The target is an ESAT-6-like protein from Thermomonosporaceae.

Target sequence: MANQSSVNRQHMQQAAGKVQDAHGQIGQVKGQLNAHHGELQGAWKGESSAAFGQVYTLFETEFSKVLKDLNLIHEKLVDTKVKYERAEQEKTGRVNGLKGLVNG

Starting minibinder: MKKLFRLILKIMKKADNLVAPYLETLEDAFSPPPGPPPPDDDDDDDDDDDPRIPIRRLRREYRNLSSRIRLFEILVSAL

All structures and outcomes here are computed, and none has been measured by experiment.

## Mutant 1: positions 7, 22 and 58

Leu7→Phe/Tyr22→Phe/Leu58→Ile alters both binder helices. In the starting design, our reference, Leu7 rests against target His36, Tyr22 against Lys18 and Ala22, and Leu58 against Val66, Leu70 and Ile73. Swapped in together, the substitutions severely impair predicted binding. No reliable complex emerges, so I cannot say which of these modest changes is responsible.

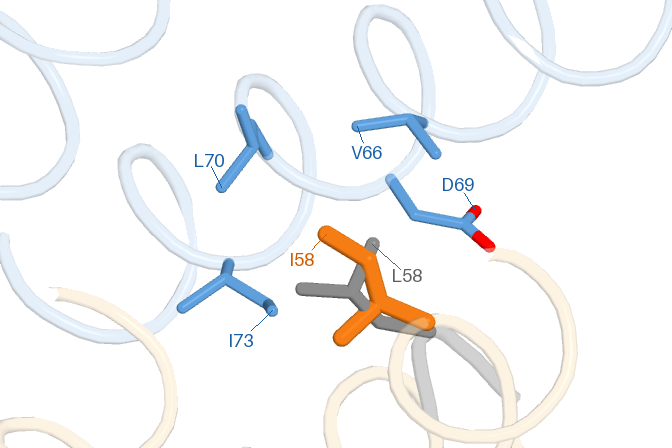
Leu58→Ile near target Val66, Asp69, Leu70 and Ile73, with the old side chain gray, the new one orange and target residues blue. Only one of the repeated predictions is pictured each time, with dashes for its possible hydrogen bonds; the description keeps to bonds found in a majority of the models.

## Mutant 2: position 4

Leu4→Ile changes a binder residue lying against target His36, Glu39 and Leu40. It seems to do nothing to predicted binding. Isoleucine keeps Glu39 and Leu40 but loses His36, which suggests some latitude in side-chain shape here. The reference keeps Leu4.

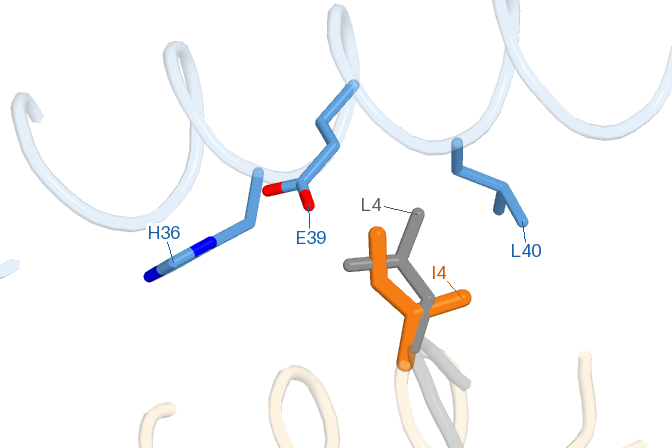
Leu4→Ile beside target His36, Glu39 and Leu40.

## Mutant 3: position 26

Leu26→Arg replaces a leucine that meets target Val19 and Ile73. If it is introduced, the predicted verdict is impairment. The binder has no dependable placement, but a long, charged side chain is presumably a poor partner for these aliphatic residues. Leu26 stays.

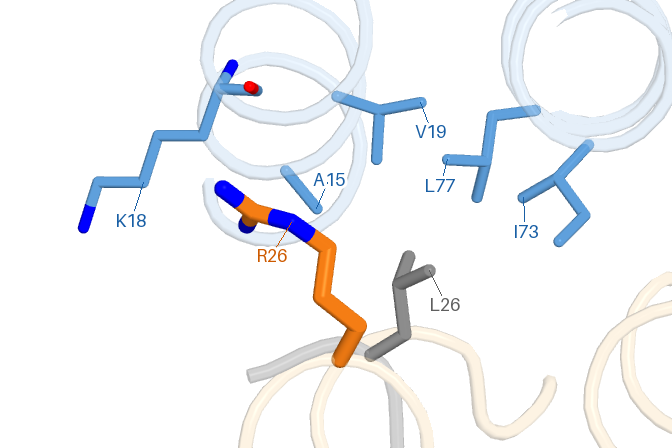
Leu26→Arg with target Ala15, Lys18, Val19, Ile73 and Leu77.

## Mutant 4: positions 12 and 75

Met12→Phe/Leu75→Ala enlarges one binder residue and trims another. Met12 sits among target Leu33, Tyr56 and Phe59, while Leu75 covers Phe52 and Val55. The pair is expected to lower affinity sharply and is dropped. The model gives no trustworthy complex. A rigid ring may not fit where methionine bends, or alanine may leave hydrophobic surface uncovered.

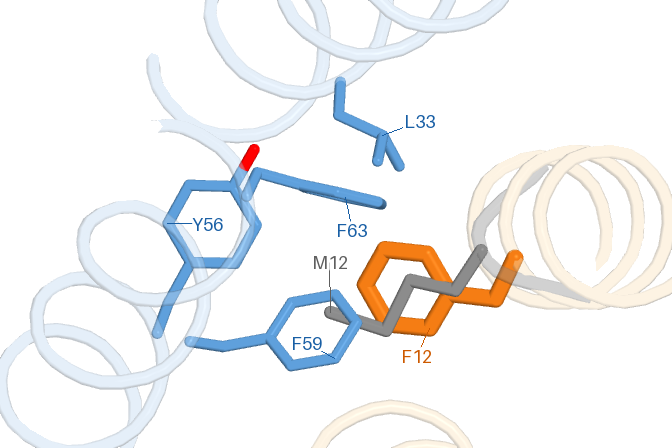
Met12→Phe among target Leu33, Tyr56, Phe59 and Phe63.

## Mutant 5: positions 26 and 71

Leu26→His/Leu71→Ile changes the leucine facing target Val19 and Ile73, and another that only grazes Val55. Binding-wise, this mutant is predicted to be impaired, so the reference stands. His26 meets target Ala15 and Lys18 instead, while Ile71 remains marginal. The binder shifts, its Lys14 losing target Val29 and its Val19 losing target Val66. Given the arginine result, I suspect the polar histidine, although it is not tested alone.

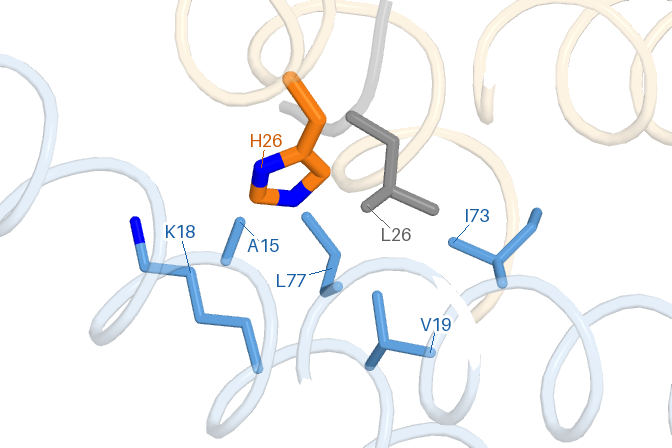
Leu26→His with target Ala15, Lys18, Val19, Ile73 and Leu77.

## Mutant 6: position 61

Glu61→Ser removes a binder carboxylate that lies against target Lys65 and Asp69, close to the latter's negative charge. Swapped into the reference, it does not appreciably alter predicted binding and is not kept. Serine hardly reaches the target, while binder Leu58 gains contact with Asp69. Relief of repulsion may be offset by lost packing.

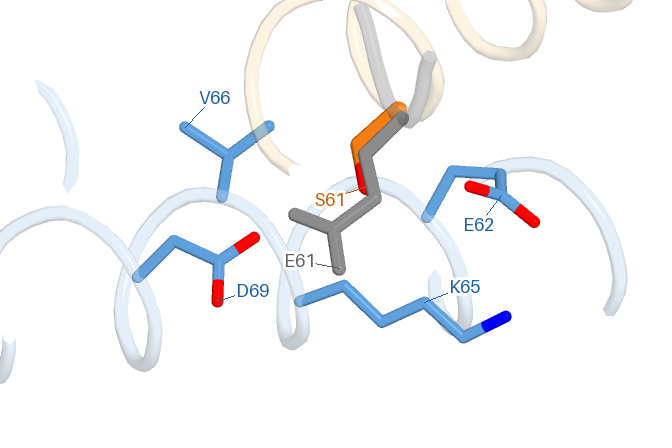
Glu61→Ser opposite target Glu62, Lys65, Val66 and Asp69.

## Mutant 7: positions 5 and 61

Phe5→Leu/Glu61→Ser combines that serine with a change to the ring nestled against target Leu40, Trp44 and Phe52. The pair seems to help predicted binding and becomes the reference. Leu5 keeps the same partners, and Ser61 again makes little contact. Since serine alone was neutral, the gain probably comes from leucine, at least in this background. A smaller hydrophobe may settle more easily beside the target's rings.

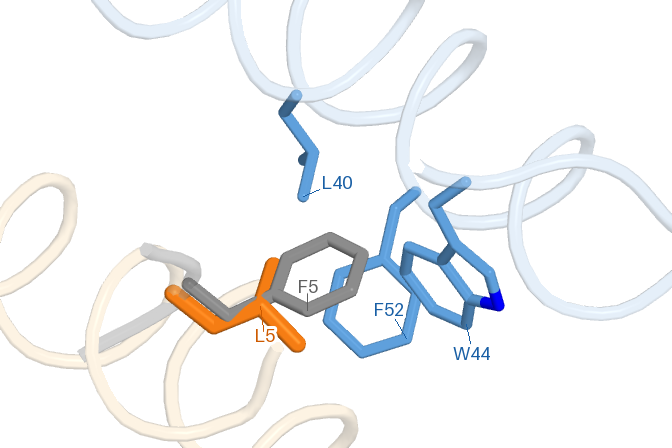
Phe5→Leu against target Leu40, Trp44 and Phe52.

## Mutant 8: positions 26 and 58

Leu26→Glu/Leu58→Glu puts acids in place of leucines touching target Val19 and Ile73, and Val66, Asp69 and Leu70, respectively. If both are introduced, the predicted verdict is severe impairment, and the reference stands. No convincing pose is found. Burying carboxylates against hydrophobic surface is probably costly, and Glu58 could also repel target Asp69.

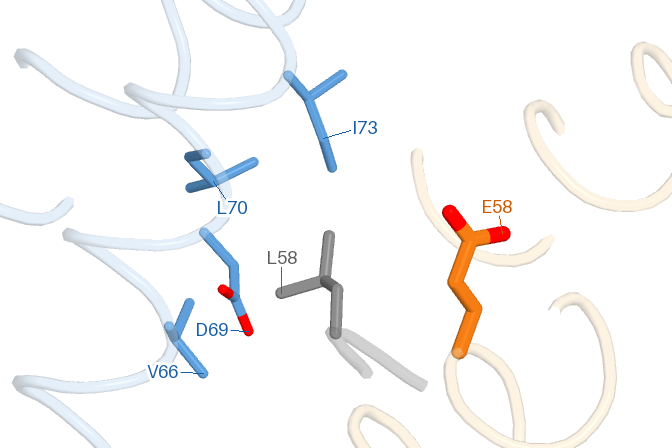
Leu58→Glu, with the mutant laid onto the earlier design's pose, near target Val66, Asp69, Leu70 and Ile73.

## Mutant 9: positions 5, 14 and 61

Leu5→Phe/Lys14→Asn/Ser61→Tyr restores the ring beside target Leu40, Trp44 and Phe52, shortens the lysine lying on Val29, and enlarges the nearly detached serine. The combination is expected to lower affinity greatly and is discarded. Phe5 keeps those partners, Asn14 only brushes Val29, and Tyr61 reaches Lys65, Val66 and Asp69. Binder Val19 loses target Ile26, and binder Leu58 loses Asp69. Tyrosine may hold the helices apart, but the substitutions cannot be disentangled.

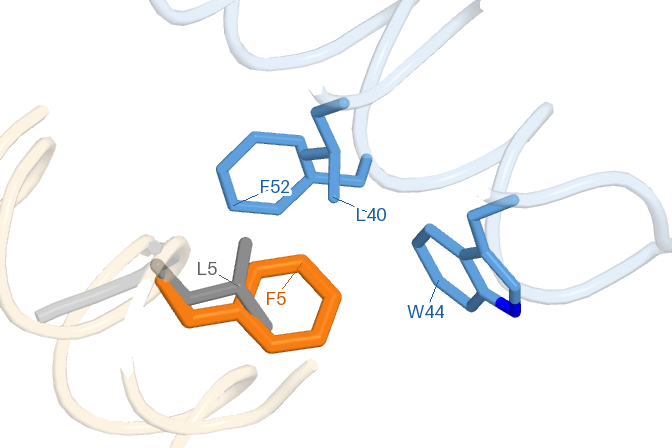
Leu5→Phe against target Leu40, Trp44 and Phe52.

## Mutant 10: positions 12, 75 and 76

Met12→Val/Leu75→Val/Val76→Ala shrinks three binder hydrophobes. Met12 contacts target Leu33, Tyr56 and Phe59; Leu75 contacts Ala51, Phe52 and Val55; and Val76 also touches Phe52. Binding-wise, the mutant is predicted to be badly impaired, so none is kept. It cannot be placed reliably, perhaps because the shorter side chains leave cavities beside the target's aromatics.

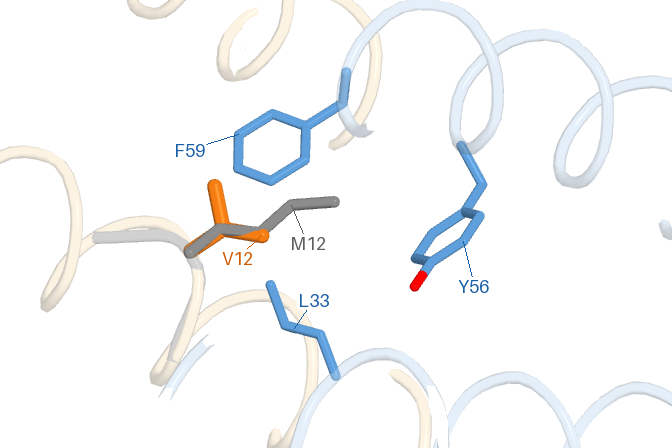
Met12→Val among target Leu33, Tyr56 and Phe59.

## Mutant 11: positions 11 and 72

Ile11→Glu/Phe72→Tyr adds polarity where Ile11 touches target Val29 and Leu33, and Phe72 touches Phe52 and Val55. Swapped into the reference, the pair boosts predicted binding, and both are carried forward. Glu11 gives up Val29 but retains Leu33 and hydrogen-bonds to target His36, while Tyr72 preserves the ring's contacts. The hydrogen bond is an attractive explanation, though neither substitution is isolated.

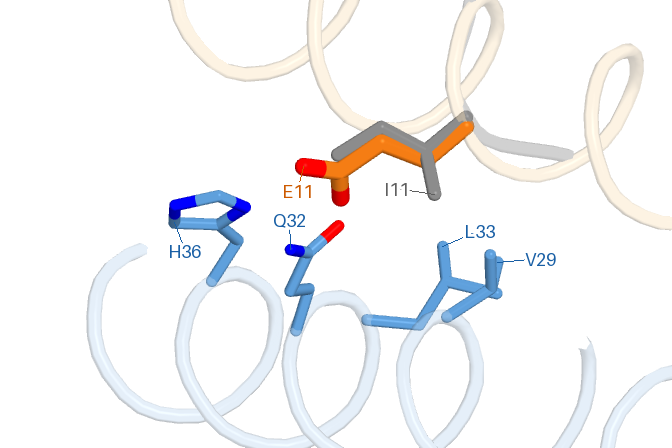
Ile11→Glu near target Val29, Gln32, Leu33 and His36.

## Mutant 12: positions 12 and 69

Met12→Trp/Ile69→Gly changes two binder residues that share target Phe59, with Met12 also touching Leu33 and Tyr56. The pair seems to hurt predicted binding considerably and is dropped. There is no credible complex to inspect. Tryptophan may be too bulky, while glycine removes a hydrophobic side chain and tends to destabilize helices.

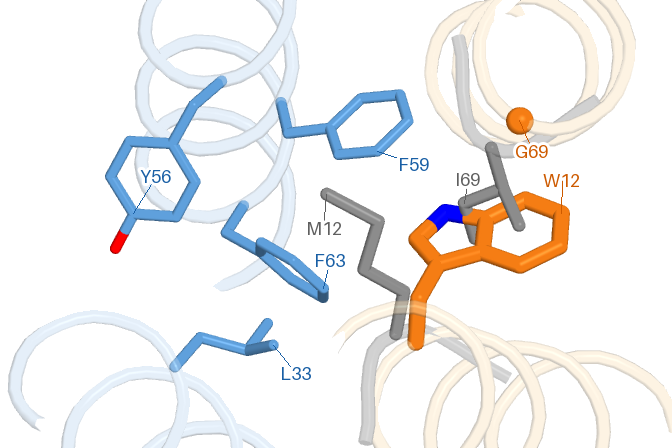
Met12→Trp/Ile69→Gly with target Leu33, Tyr56, Phe59 and Phe63.

## Mutant 13: positions 29, 49 and 68

Ala29→Val/Asp49→Ser/Arg68→Phe spans the interface. Here Ala29 touches target His11, loop residue Asp49 makes a backbone hydrogen bond with Thr80 near acidic Asp79, and Arg68 lies along Leu58 and Phe59. If all three are introduced, the predicted verdict is essentially no change, and the reference stands. Val29 adds target Met12 and Ala15, and Phe68 adds Glu62. However, Ser49 merely skims Lys76, and binder Leu58 loses Ile73, so gains and losses may cancel.

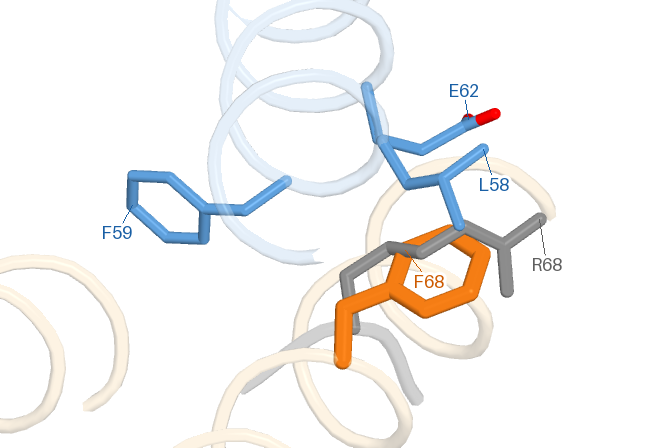
Arg68→Phe beside target Leu58, Phe59 and Glu62.

## Mutant 14: position 22

Tyr22→Ile replaces the ring resting on target Lys18 and Ala22. This substitution in the binder is expected to raise affinity, and it joins the reference. Isoleucine keeps both partners and adds target Val19, while binder Pro51 picks up Lys76. A compact, branched side chain probably fits this stretch of target helix more closely than a flat ring.

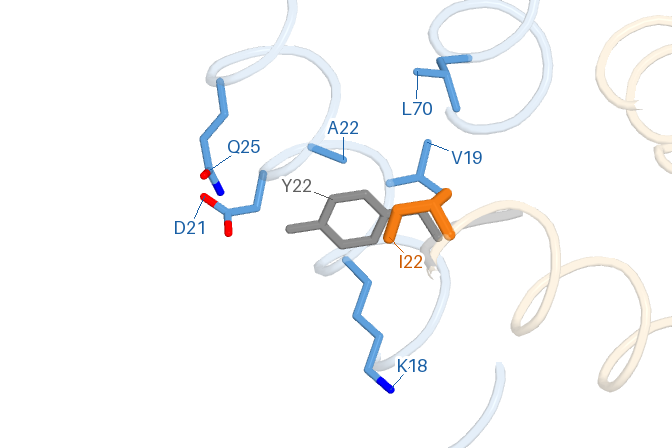
Tyr22→Ile with target Lys18, Val19, Asp21, Ala22, Gln25 and Leu70.

## Mutant 15: position 68

Arg68→Tyr changes only the arginine lying along target Leu58 and Phe59. Binding-wise, the mutant is predicted to be unchanged, so Arg68 stays. Like phenylalanine earlier, tyrosine keeps both contacts and adds Glu62. Arginine's aliphatic stem apparently covers this patch about as well as a ring.

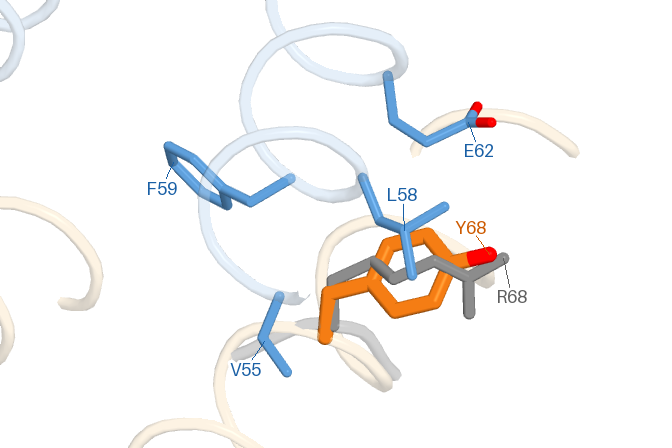
Arg68→Tyr beside target Val55, Leu58, Phe59 and Glu62.

## Mutant 16: positions 48, 51 and 65

Asp48→Glu/Pro51→Arg/Leu65→Tyr alters two binder residues at target Lys76, which Asp48 engages through a backbone hydrogen bond and Pro51 through packing. Leu65 meets Phe59, Glu62 and Phe63. Swapped into the reference, the set impairs predicted binding and is not kept. Neither Glu48 nor Arg51 holds a steady contact, although Tyr65 adds target Val66 and binder Ile53 reaches Ile73 and Lys76. Binder Asp49 loses its salt bridge to Lys83, Ile55 loses Ile73, and Ile8 loses Leu33. A rearranged loop or crowding by tyrosine could each contribute.

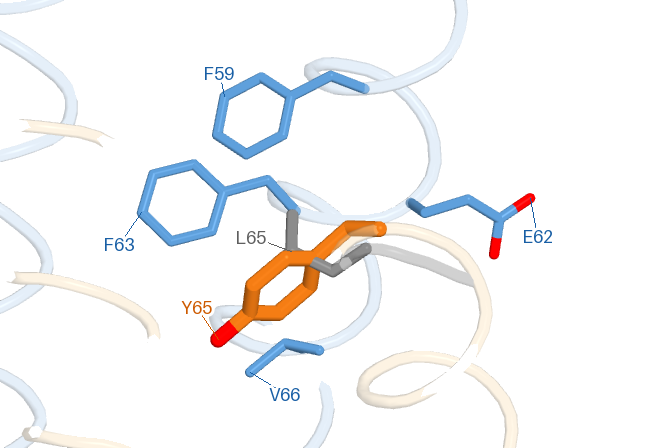
Leu65→Tyr among target Phe59, Glu62, Phe63 and Val66.

## Mutant 17: position 79

Leu79→Met changes the binder's C-terminal residue, which touches target Trp44 and Phe52. It seems to make no difference to predicted binding, and leucine stays. Methionine keeps both contacts, suggesting that either hydrophobe suffices at this end of the chain.

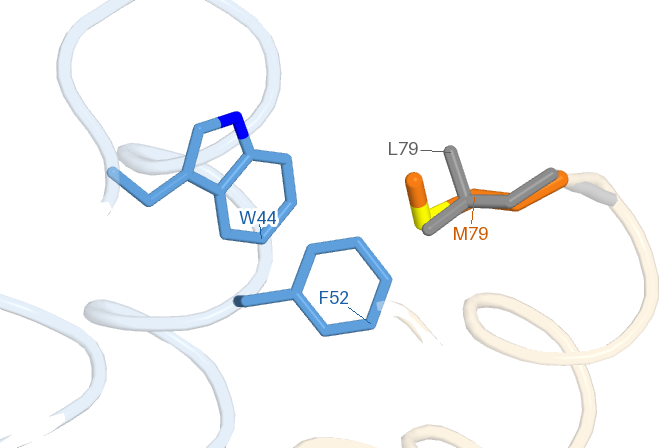
Leu79→Met against target Trp44 and Phe52.

## Mutant 18: positions 12 and 64

Met12→Ser/Asn64→Ser shortens the methionine among target Leu33, Tyr56 and Phe59, and the asparagine against Glu62. If both are introduced, the predicted verdict is severe impairment, and the reference stands. Ser64 keeps Glu62 and hydrogen-bonds to it, but Ser12 scarcely reaches Leu33, Phe59 and Phe63. Neighboring contacts reshuffle: binder Tyr72 gains Phe59 as Leu65 loses it, and binder Val19 loses Val66. An underfilled site at position 12 is the likeliest cause. Every mutant lacking Met12 has fared much worse, although each carries other substitutions.

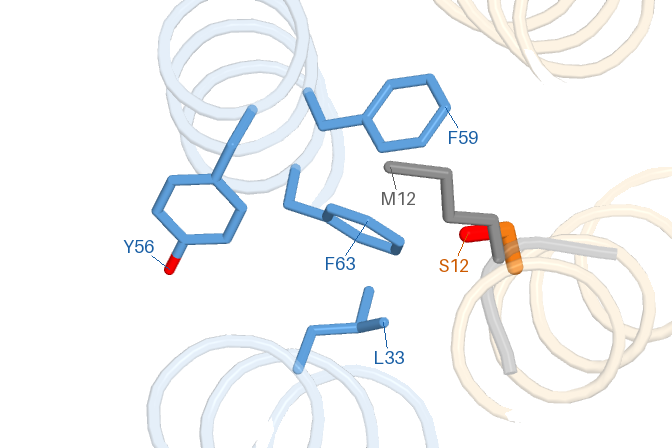
Met12→Ser among target Leu33, Tyr56, Phe59 and Phe63.

## Mutant 19: positions 29, 36 and 43

Ala29→Leu/Pro36→Arg/Asp43→Arg changes one helix residue and two loop residues, none in steady contact with the target in the current reference. The combination is expected to raise affinity and becomes the reference. Leu29 reaches target His11 and Met12, whereas neither arginine makes a lasting contact. Extended packing may help, but valine reached this patch without net gain in mutant 13, and the arginines could act indirectly by tempering the acidic loop's charge.

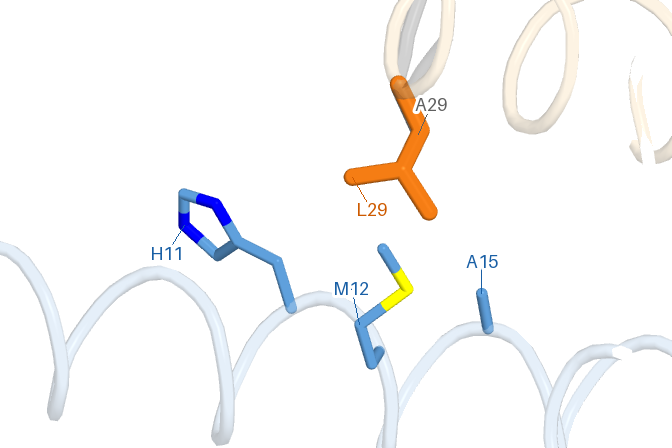
Ala29→Leu near target His11, Met12 and Ala15.

## The resulting design

Mutant 19 is the best design overall, with a confidently modelled interface and far better predicted binding than the start. It carries Phe5→Leu/Ile11→Glu/Tyr22→Ile/Ala29→Leu/Pro36→Arg/Asp43→Arg/Glu61→Ser/Phe72→Tyr.

Final sequence: MKKLLRLILKEMKKADNLVAPILETLEDLFSPPPGRPPPDDDRDDDDDDDPRIPIRRLRRSYRNLSSRIRLYEILVSAL

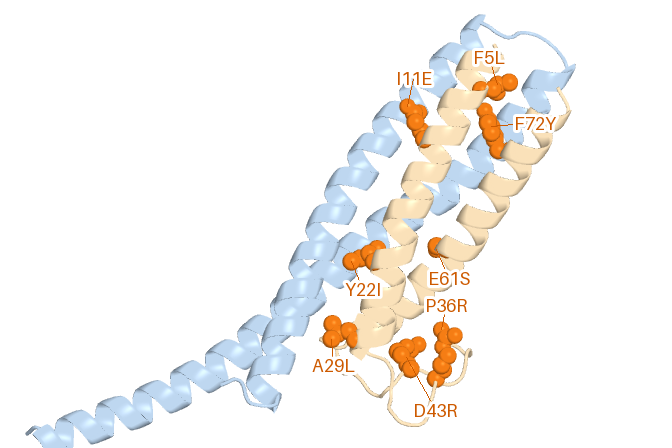
The whole final complex, with the target pale blue, the binder pale orange and side chains that differ from the start as orange spheres.

## What the target wants

The predictions favor two binder helices covering a long hydrophobic face with well-fitted side chains. Centrally, they favor methionine at binder position 12, against target Leu33, Tyr56 and Phe59, supported by Leu65 and Ile69. Toward target Trp44 and Phe52, they favor leucine at 5, a ring at 72 and hydrophobes at 75, 76 and 79. Around target Val19 and Ile73, they favor aliphatic binder residues: isoleucine at 22 and leucine at 26 and 58, perhaps extended by leucine at 29.

Polar groups appear best placed where they have partners: binder Glu11 with target His36, Arg57 with Asp69, and the loop's Asp48 and Asp49 with Lys76 and Lys83. Binder positions 4, 68 and 79 tolerate the alternatives tried, and 61 accepts serine or glutamate.

The predictions argue against charged or polar residues at 26 and, on evidence from combined substitutions, against replacing Met12, putting an acid at 58 or trimming the hydrophobes facing target Phe52 and Phe59. Extra bulk can add contacts without improving predicted binding, so fit appears to matter more than size.